# Minibinder variants against a Micrococcaceae anti-sigma factor

Target, an anti-sigma factor from Micrococcaceae (possibly a single domain): MNSSHLVRYLTDPRGPEEVLPALEPAELAELLDALYQNLDTPEPEFGAEAWYEMAVEESCRRAASPDGASQRLA

Starting minibinder, 83 residues: SKEEIKKILKEEKAAVKKIEKERNKVRRAAEKLVDETAKKNPGISFADAIKIKEPIYKEKAAKYEQQIAKEEAKYQKLLDAAN

The two are predicted to dock like this:
Amino acid sequence: MNSSHLVRYLTDPRGPEEVLPALEPAELAELLDALYQNLDTPEPEFGAEAWYEMAVEESCRRAASPDGASQRLA
Amino acid sequence: SKEEIKKILKEEKAAVKKIEKERNKVRRAAEKLVDETAKKNPGISFADAIKIKEPIYKEKAAKYEQQIAKEEAKYQKLLDAAN
Repeated sequence: MNSSHLVRYLTDPRGPEEVLPALEPAELAELLDALYQNLDTPEPEFGAEAWYEMAVEESCRRAASPDGASQRLA
Repeated sequence: SKEEIKKILKEEKAAVKKIEKERNKVRRAAEKLVDETAKKNPGISFADAIKIKEPIYKEKAAKYEQQIAKEEAKYQKLLDAAN
């Protein structure tokens, strides 16, 4: 993901709390990599650190989520 | 000389990096204000808070960009003199 694609996320009017849960797993992984790489530059994009923190939190939330299988008896 | 040029380039890199670290402190502080603004004002989205705060950060950051340019010009004169 290049920096112009990263800016699309950073300026999305829905914000990270709406965008991040809706991402496919591969999309979230790509976003995390792009954010990490951007933060390792001399002049990171404004908002990238906040998005990275929230993207890490979303990844942790998914890893801690219960199995999606239903526990109800039919 | 090659040794003199190498020393000048190393000193330039260190001087610029020091200024970049200060600019990054300003960026981080402004990003924390975005989070606080969005949390304290339920009518403002995160994206709206960014739109409000980013120009303020850019204005504050402009002096660091000017300082970097000044350092680069200073070291370019030293490099020219060393050639």

The site comprises the target loop from P42 to G47, the helix that follows it, and a patch around P13 and P16. Binder helices 1 and 2 meet this surface and flank target F46. The binder also has an F46 of its own.

All structures and binding effects here are computed, not measured. Each trial makes one change to the working design, the highest-ranked sequence up to that point, and is compared with it.

## Trial 1: E31->N

E31->N, in helix 1, ranks far lower. Binder E31 lies against target F46, G47 and E49 and hydrogen-bonds to the backbone of G47, E49 and A50. With asparagine, no reliable complex is predicted. The shorter, neutral side chain probably cannot maintain those bonds.

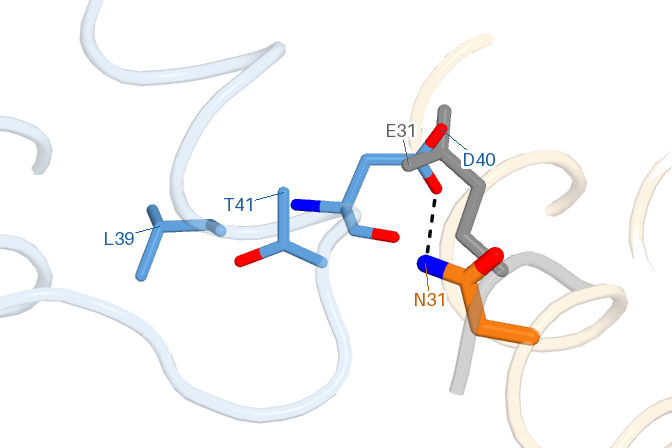
E31->N, with the old side chain in gray, the new one in orange, and target L39, D40 and T41 in blue. Only one of the repeated predictions is pictured each time, with dashes for its possible hydrogen bonds; only those that persist from model to model count as bonds in the text.

## Trial 2: Y57->M

With Y57->M, in helix 2, predicted binding is much weaker. The tyrosine rests against target F46, whereas the methionine variant has no dependable placement. A flexible chain may be a poor substitute for a flat ring here.

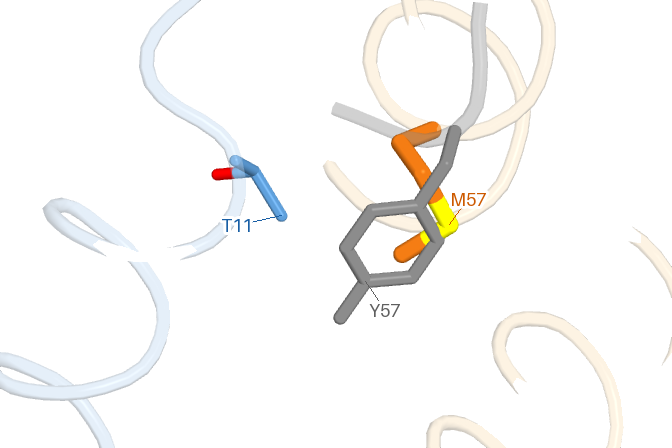
Y57->M, shown with target T11.

## Trial 3: R23->P

R23->P, in helix 1, is far inferior by the score. The arginine contacts target E43 and forms a salt bridge with it; with proline, the binding mode becomes uncertain. Proline removes the charge and probably distorts the helix too.

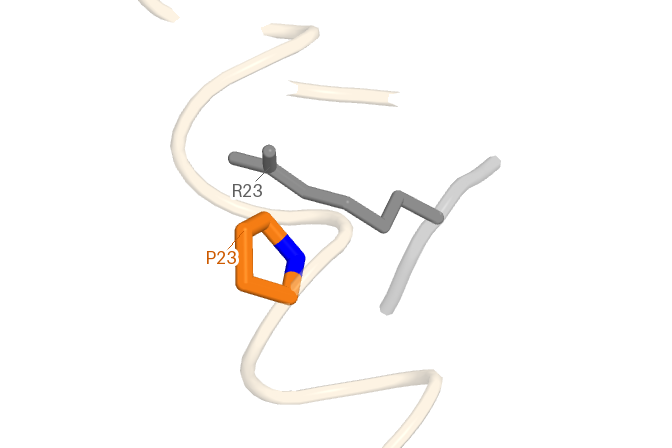
Close-up of the R23->P change.

## Trial 4: R28->K

R28->K, in helix 1, ranks about level and is not kept. Both side chains touch target E49, suggesting that either positive residue suits this acidic neighbor. Binder F46 loses contact with target M54 at no evident cost.

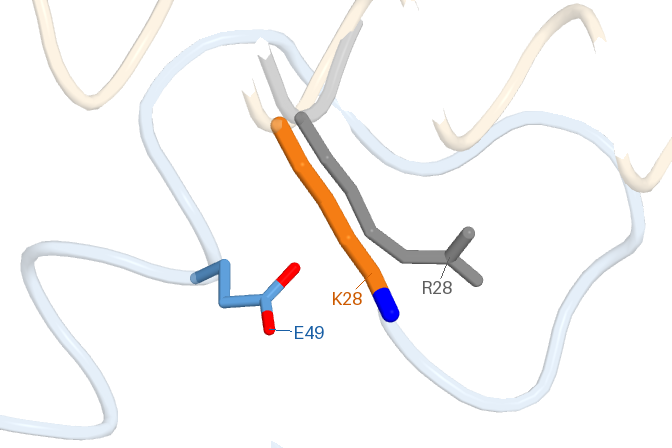
R28->K, shown with target E49.

## Trial 5: Y57->F

Y57->F leaves predicted binding essentially unchanged, so tyrosine stays. Phenylalanine meets target F46 as tyrosine does. Taken with the methionine result, this suggests that the ring matters and the hydroxyl is dispensable.

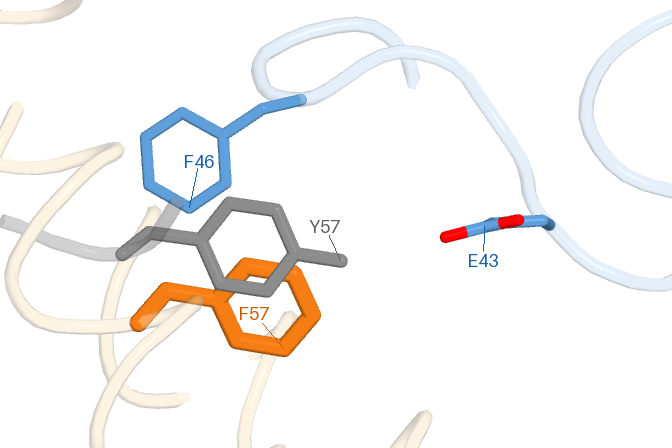
Y57->F, shown with target E43 and F46.

## Trial 6: E54->V

E54->V, in helix 2, is predicted to diminish binding sharply. The glutamate lies alongside target F46, while the valine variant cannot be placed with confidence. Short, beta-branched valine may lack the reach, and it is less favorable in a helix.

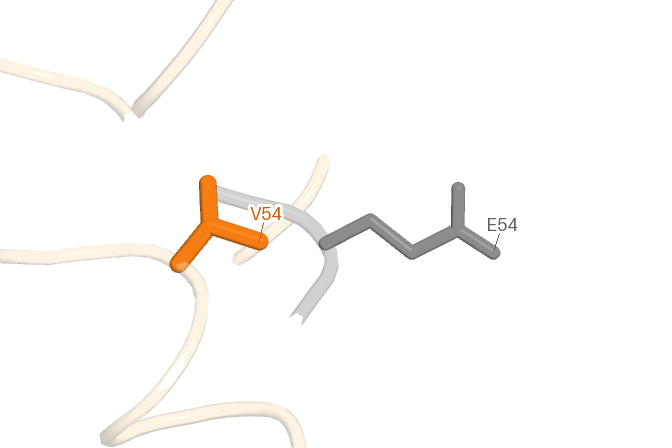
Close-up of the E54->V change.

## Trial 7: E54->Y

E54->Y ranks far lower. A ring might seem a natural replacement for glutamate beside target F46, but no trustworthy complex emerges. Since both valine and tyrosine fare badly, glutamate's shape or charge may matter, though the contacts do not show which.

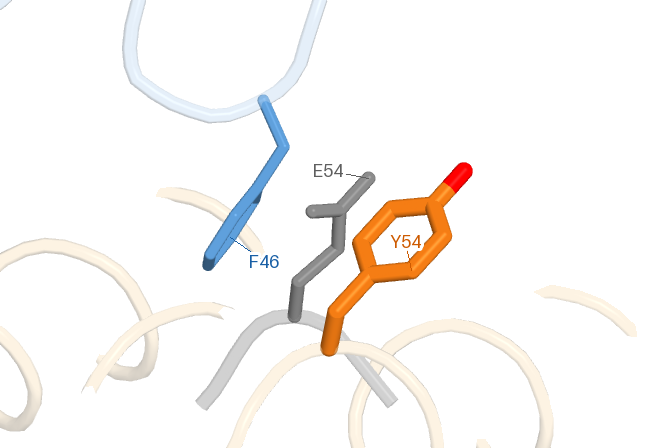
E54->Y, shown with target F46.

## Trial 8: I50->M

I50->M, in helix 2, is predicted to boost binding and enters the working design. Isoleucine touches target F46; methionine keeps that contact and also reaches G47. Its longer, unbranched chain plausibly settles against the backbone that glycine leaves exposed.

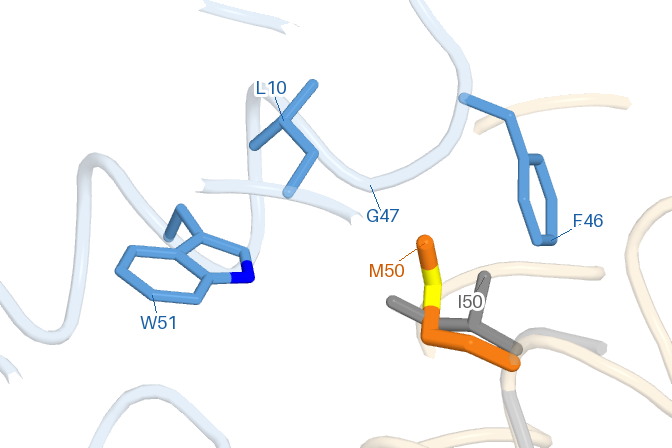
I50->M, shown with target L10, F46, G47 and W51.

## Trial 9: A47->S

With A47->S, in helix 2, predicted binding is weaker. Both residues sit against target P13, so the contacts alone do not explain the drop. A hydroxyl may suit the nonpolar proline ring less well than a plain methyl group.

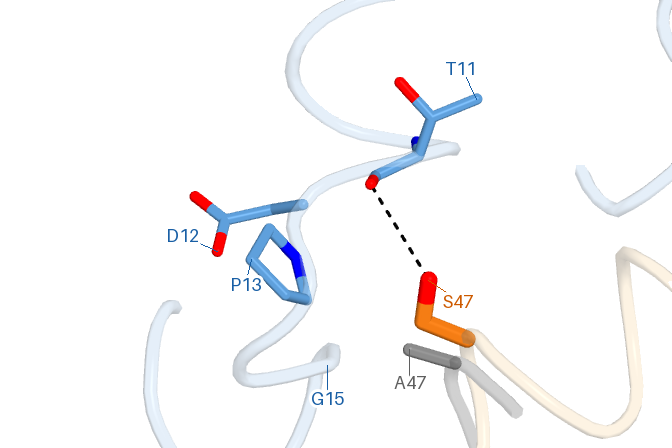
A47->S, shown with target T11, D12, P13 and G15.

## Trial 10: E31->L

E31->L is far inferior by the score. Glutamate's hydrogen bonds to the target backbone are impossible for leucine, and the variant's placement is unreliable. Nonpolar bulk apparently cannot replace them.

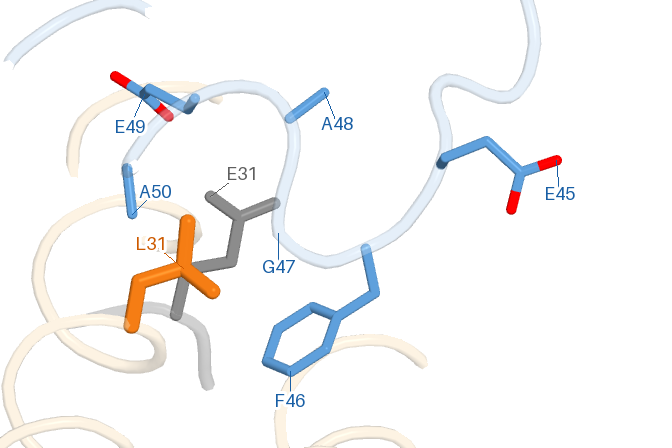
E31->L, shown with target E45 through A50.

## Trial 11: K53->F

K53->F, in helix 2, ranks higher and is carried forward alongside M50. Both lysine and phenylalanine contact target F46, but the ring probably offers it a broader nonpolar surface. The gain comes even though this model lacks a salt bridge between binder R28 and target E49 that the previous one has.

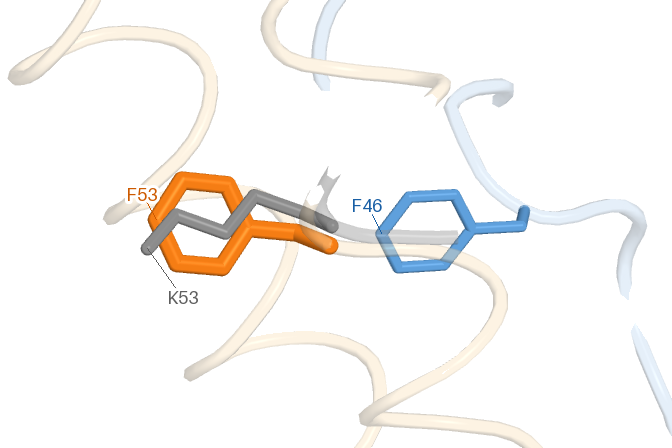
K53->F, shown with target F46.

## Trial 12: M50->V

M50->V is predicted to diminish binding, so methionine remains. Valine still touches target F46 but gives up G47. Isoleucine also misses G47, which supports the inference that reach is valuable here.

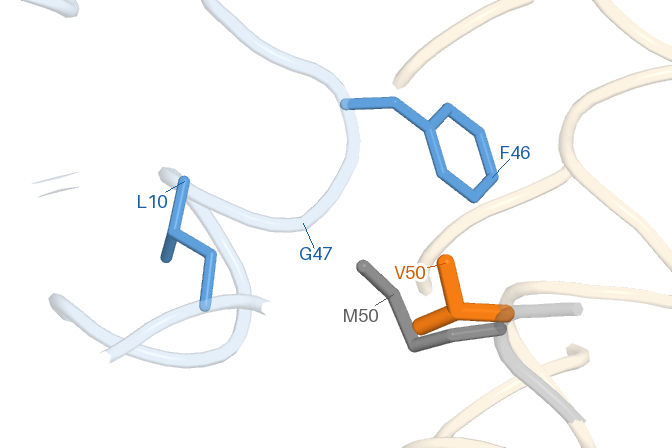
M50->V, shown with target L10, F46 and G47.

## Trial 13: D35->V

D35->V, in helix 1, is superior by the score and joins M50 and F53 in the working design. Aspartate has no consistent partner on the target, whereas valine meets target M54. Replacing a charge with a small hydrophobic group likely extends the nonpolar interface.

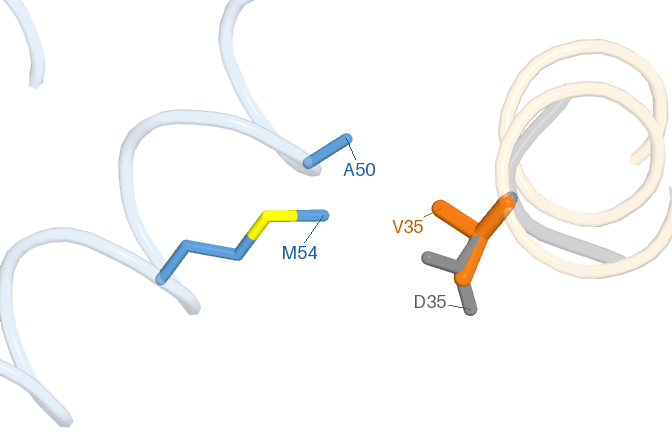
D35->V, shown with target A50 and M54.

## Trial 14: R23->H

R23->H ranks lower. Histidine stays in contact with target E43 but lacks arginine's salt bridge to it and its hydrogen bond to the P42 backbone, presumably because it is shorter and mostly neutral. Binder V35 also parts from target M54. A new hydrogen bond from binder N24 to the target P42 backbone, and a contact between binder R27 and target F46, apparently do not compensate.

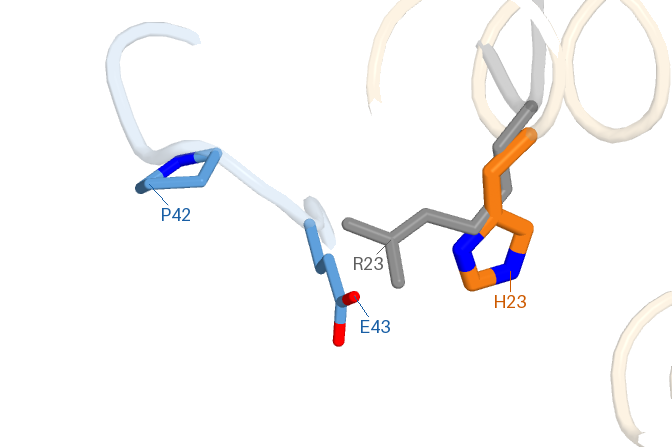
R23->H, shown with target P42 and E43.

## Trial 15: F46->Y

With F46->Y, in binder helix 2, predicted binding is weaker. The phenylalanine nestles among target P16, A50, W51 and M54, while tyrosine touches only G15 and P16. The hydroxyl may push the ring out of a largely nonpolar niche. Elsewhere, binder R27 reaches target F46 and binder K39 pairs with target E17, but binder R23 loses its salt bridge to target E43.

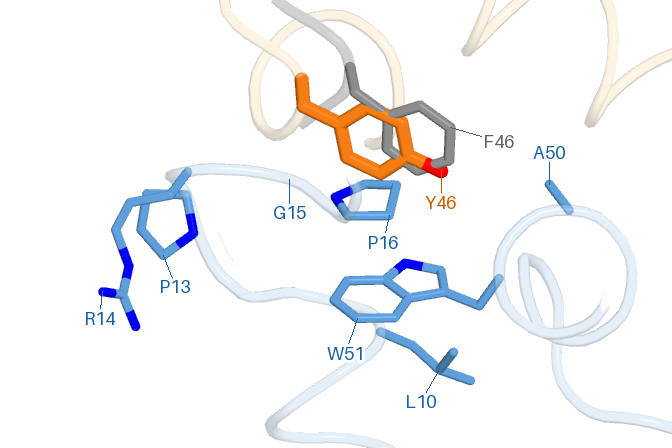
Binder F46->Y, shown with target residues including G15, P16, A50 and W51.

## Trial 16: E31->K

E31->K is predicted to diminish binding greatly. Glutamate's hold on the target backbone gives way to an uncertain arrangement. Lysine has length but cannot accept hydrogen bonds from backbone NH groups. Together with asparagine and leucine, it points to a need for a carboxylate with sufficient reach.

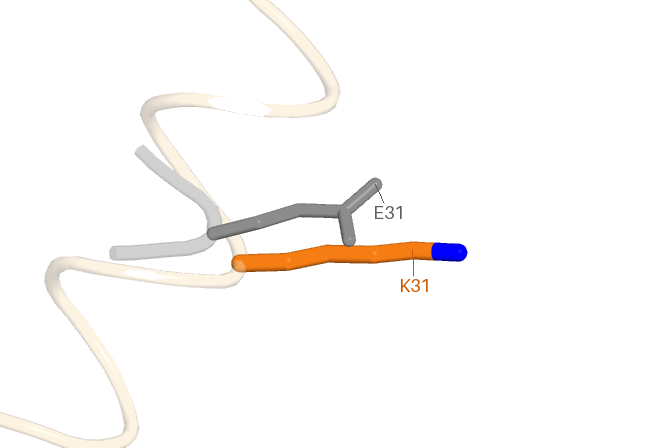
Close-up of the E31->K change.

## D35->V/I50->M/K53->F

The best design overall carries D35->V/I50->M/K53->F. It ranks far higher than the start, and its interface is predicted with confidence.

Final sequence: SKEEIKKILKEEKAAVKKIEKERNKVRRAAEKLVVETAKKNPGISFADAMKIFEPIYKEKAAKYEQQIAKEEAKYQKLLDAAN

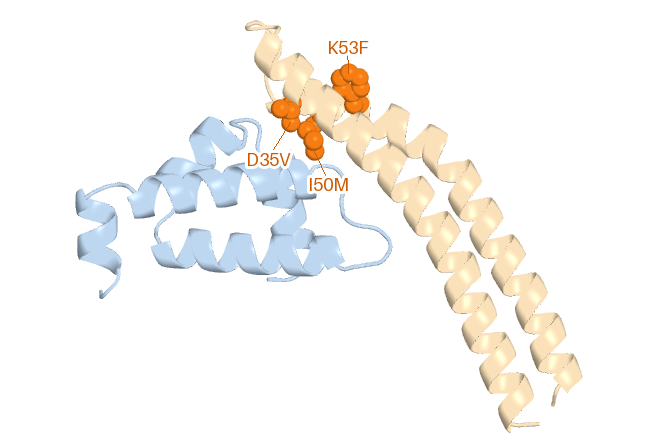
The whole final complex, with the target in pale blue, the binder in pale orange, and binder V35, M50 and F53 as orange spheres.

## What this target wants from a binder

The predictions favor a close-fitting cradle for target F46, formed by binder A30, E31, V34, M50, F53, E54 and Y57. Within it, they prefer long, flexible methionine at 50, phenylalanine over lysine at 53, glutamate at 54, and either tyrosine or phenylalanine at 57. Nearby, nonpolar side chains do best: binder V35 against target M54, binder A47 against target P13, and binder F46 between target P16 and the helix bearing W51.

The favored polar anchors are binder E31, which bonds to the backbone where the target loop turns into a helix, and binder R23, which engages target P42 and E43. Binder position 28 accepts arginine or lysine.

On the binder, the predictions argue most strongly against replacing E31 or E54, removing the ring at 57, or putting proline at 23. They also disfavor histidine at 23, beta-branched residues at 50, and added hydroxyls at 46 or 47.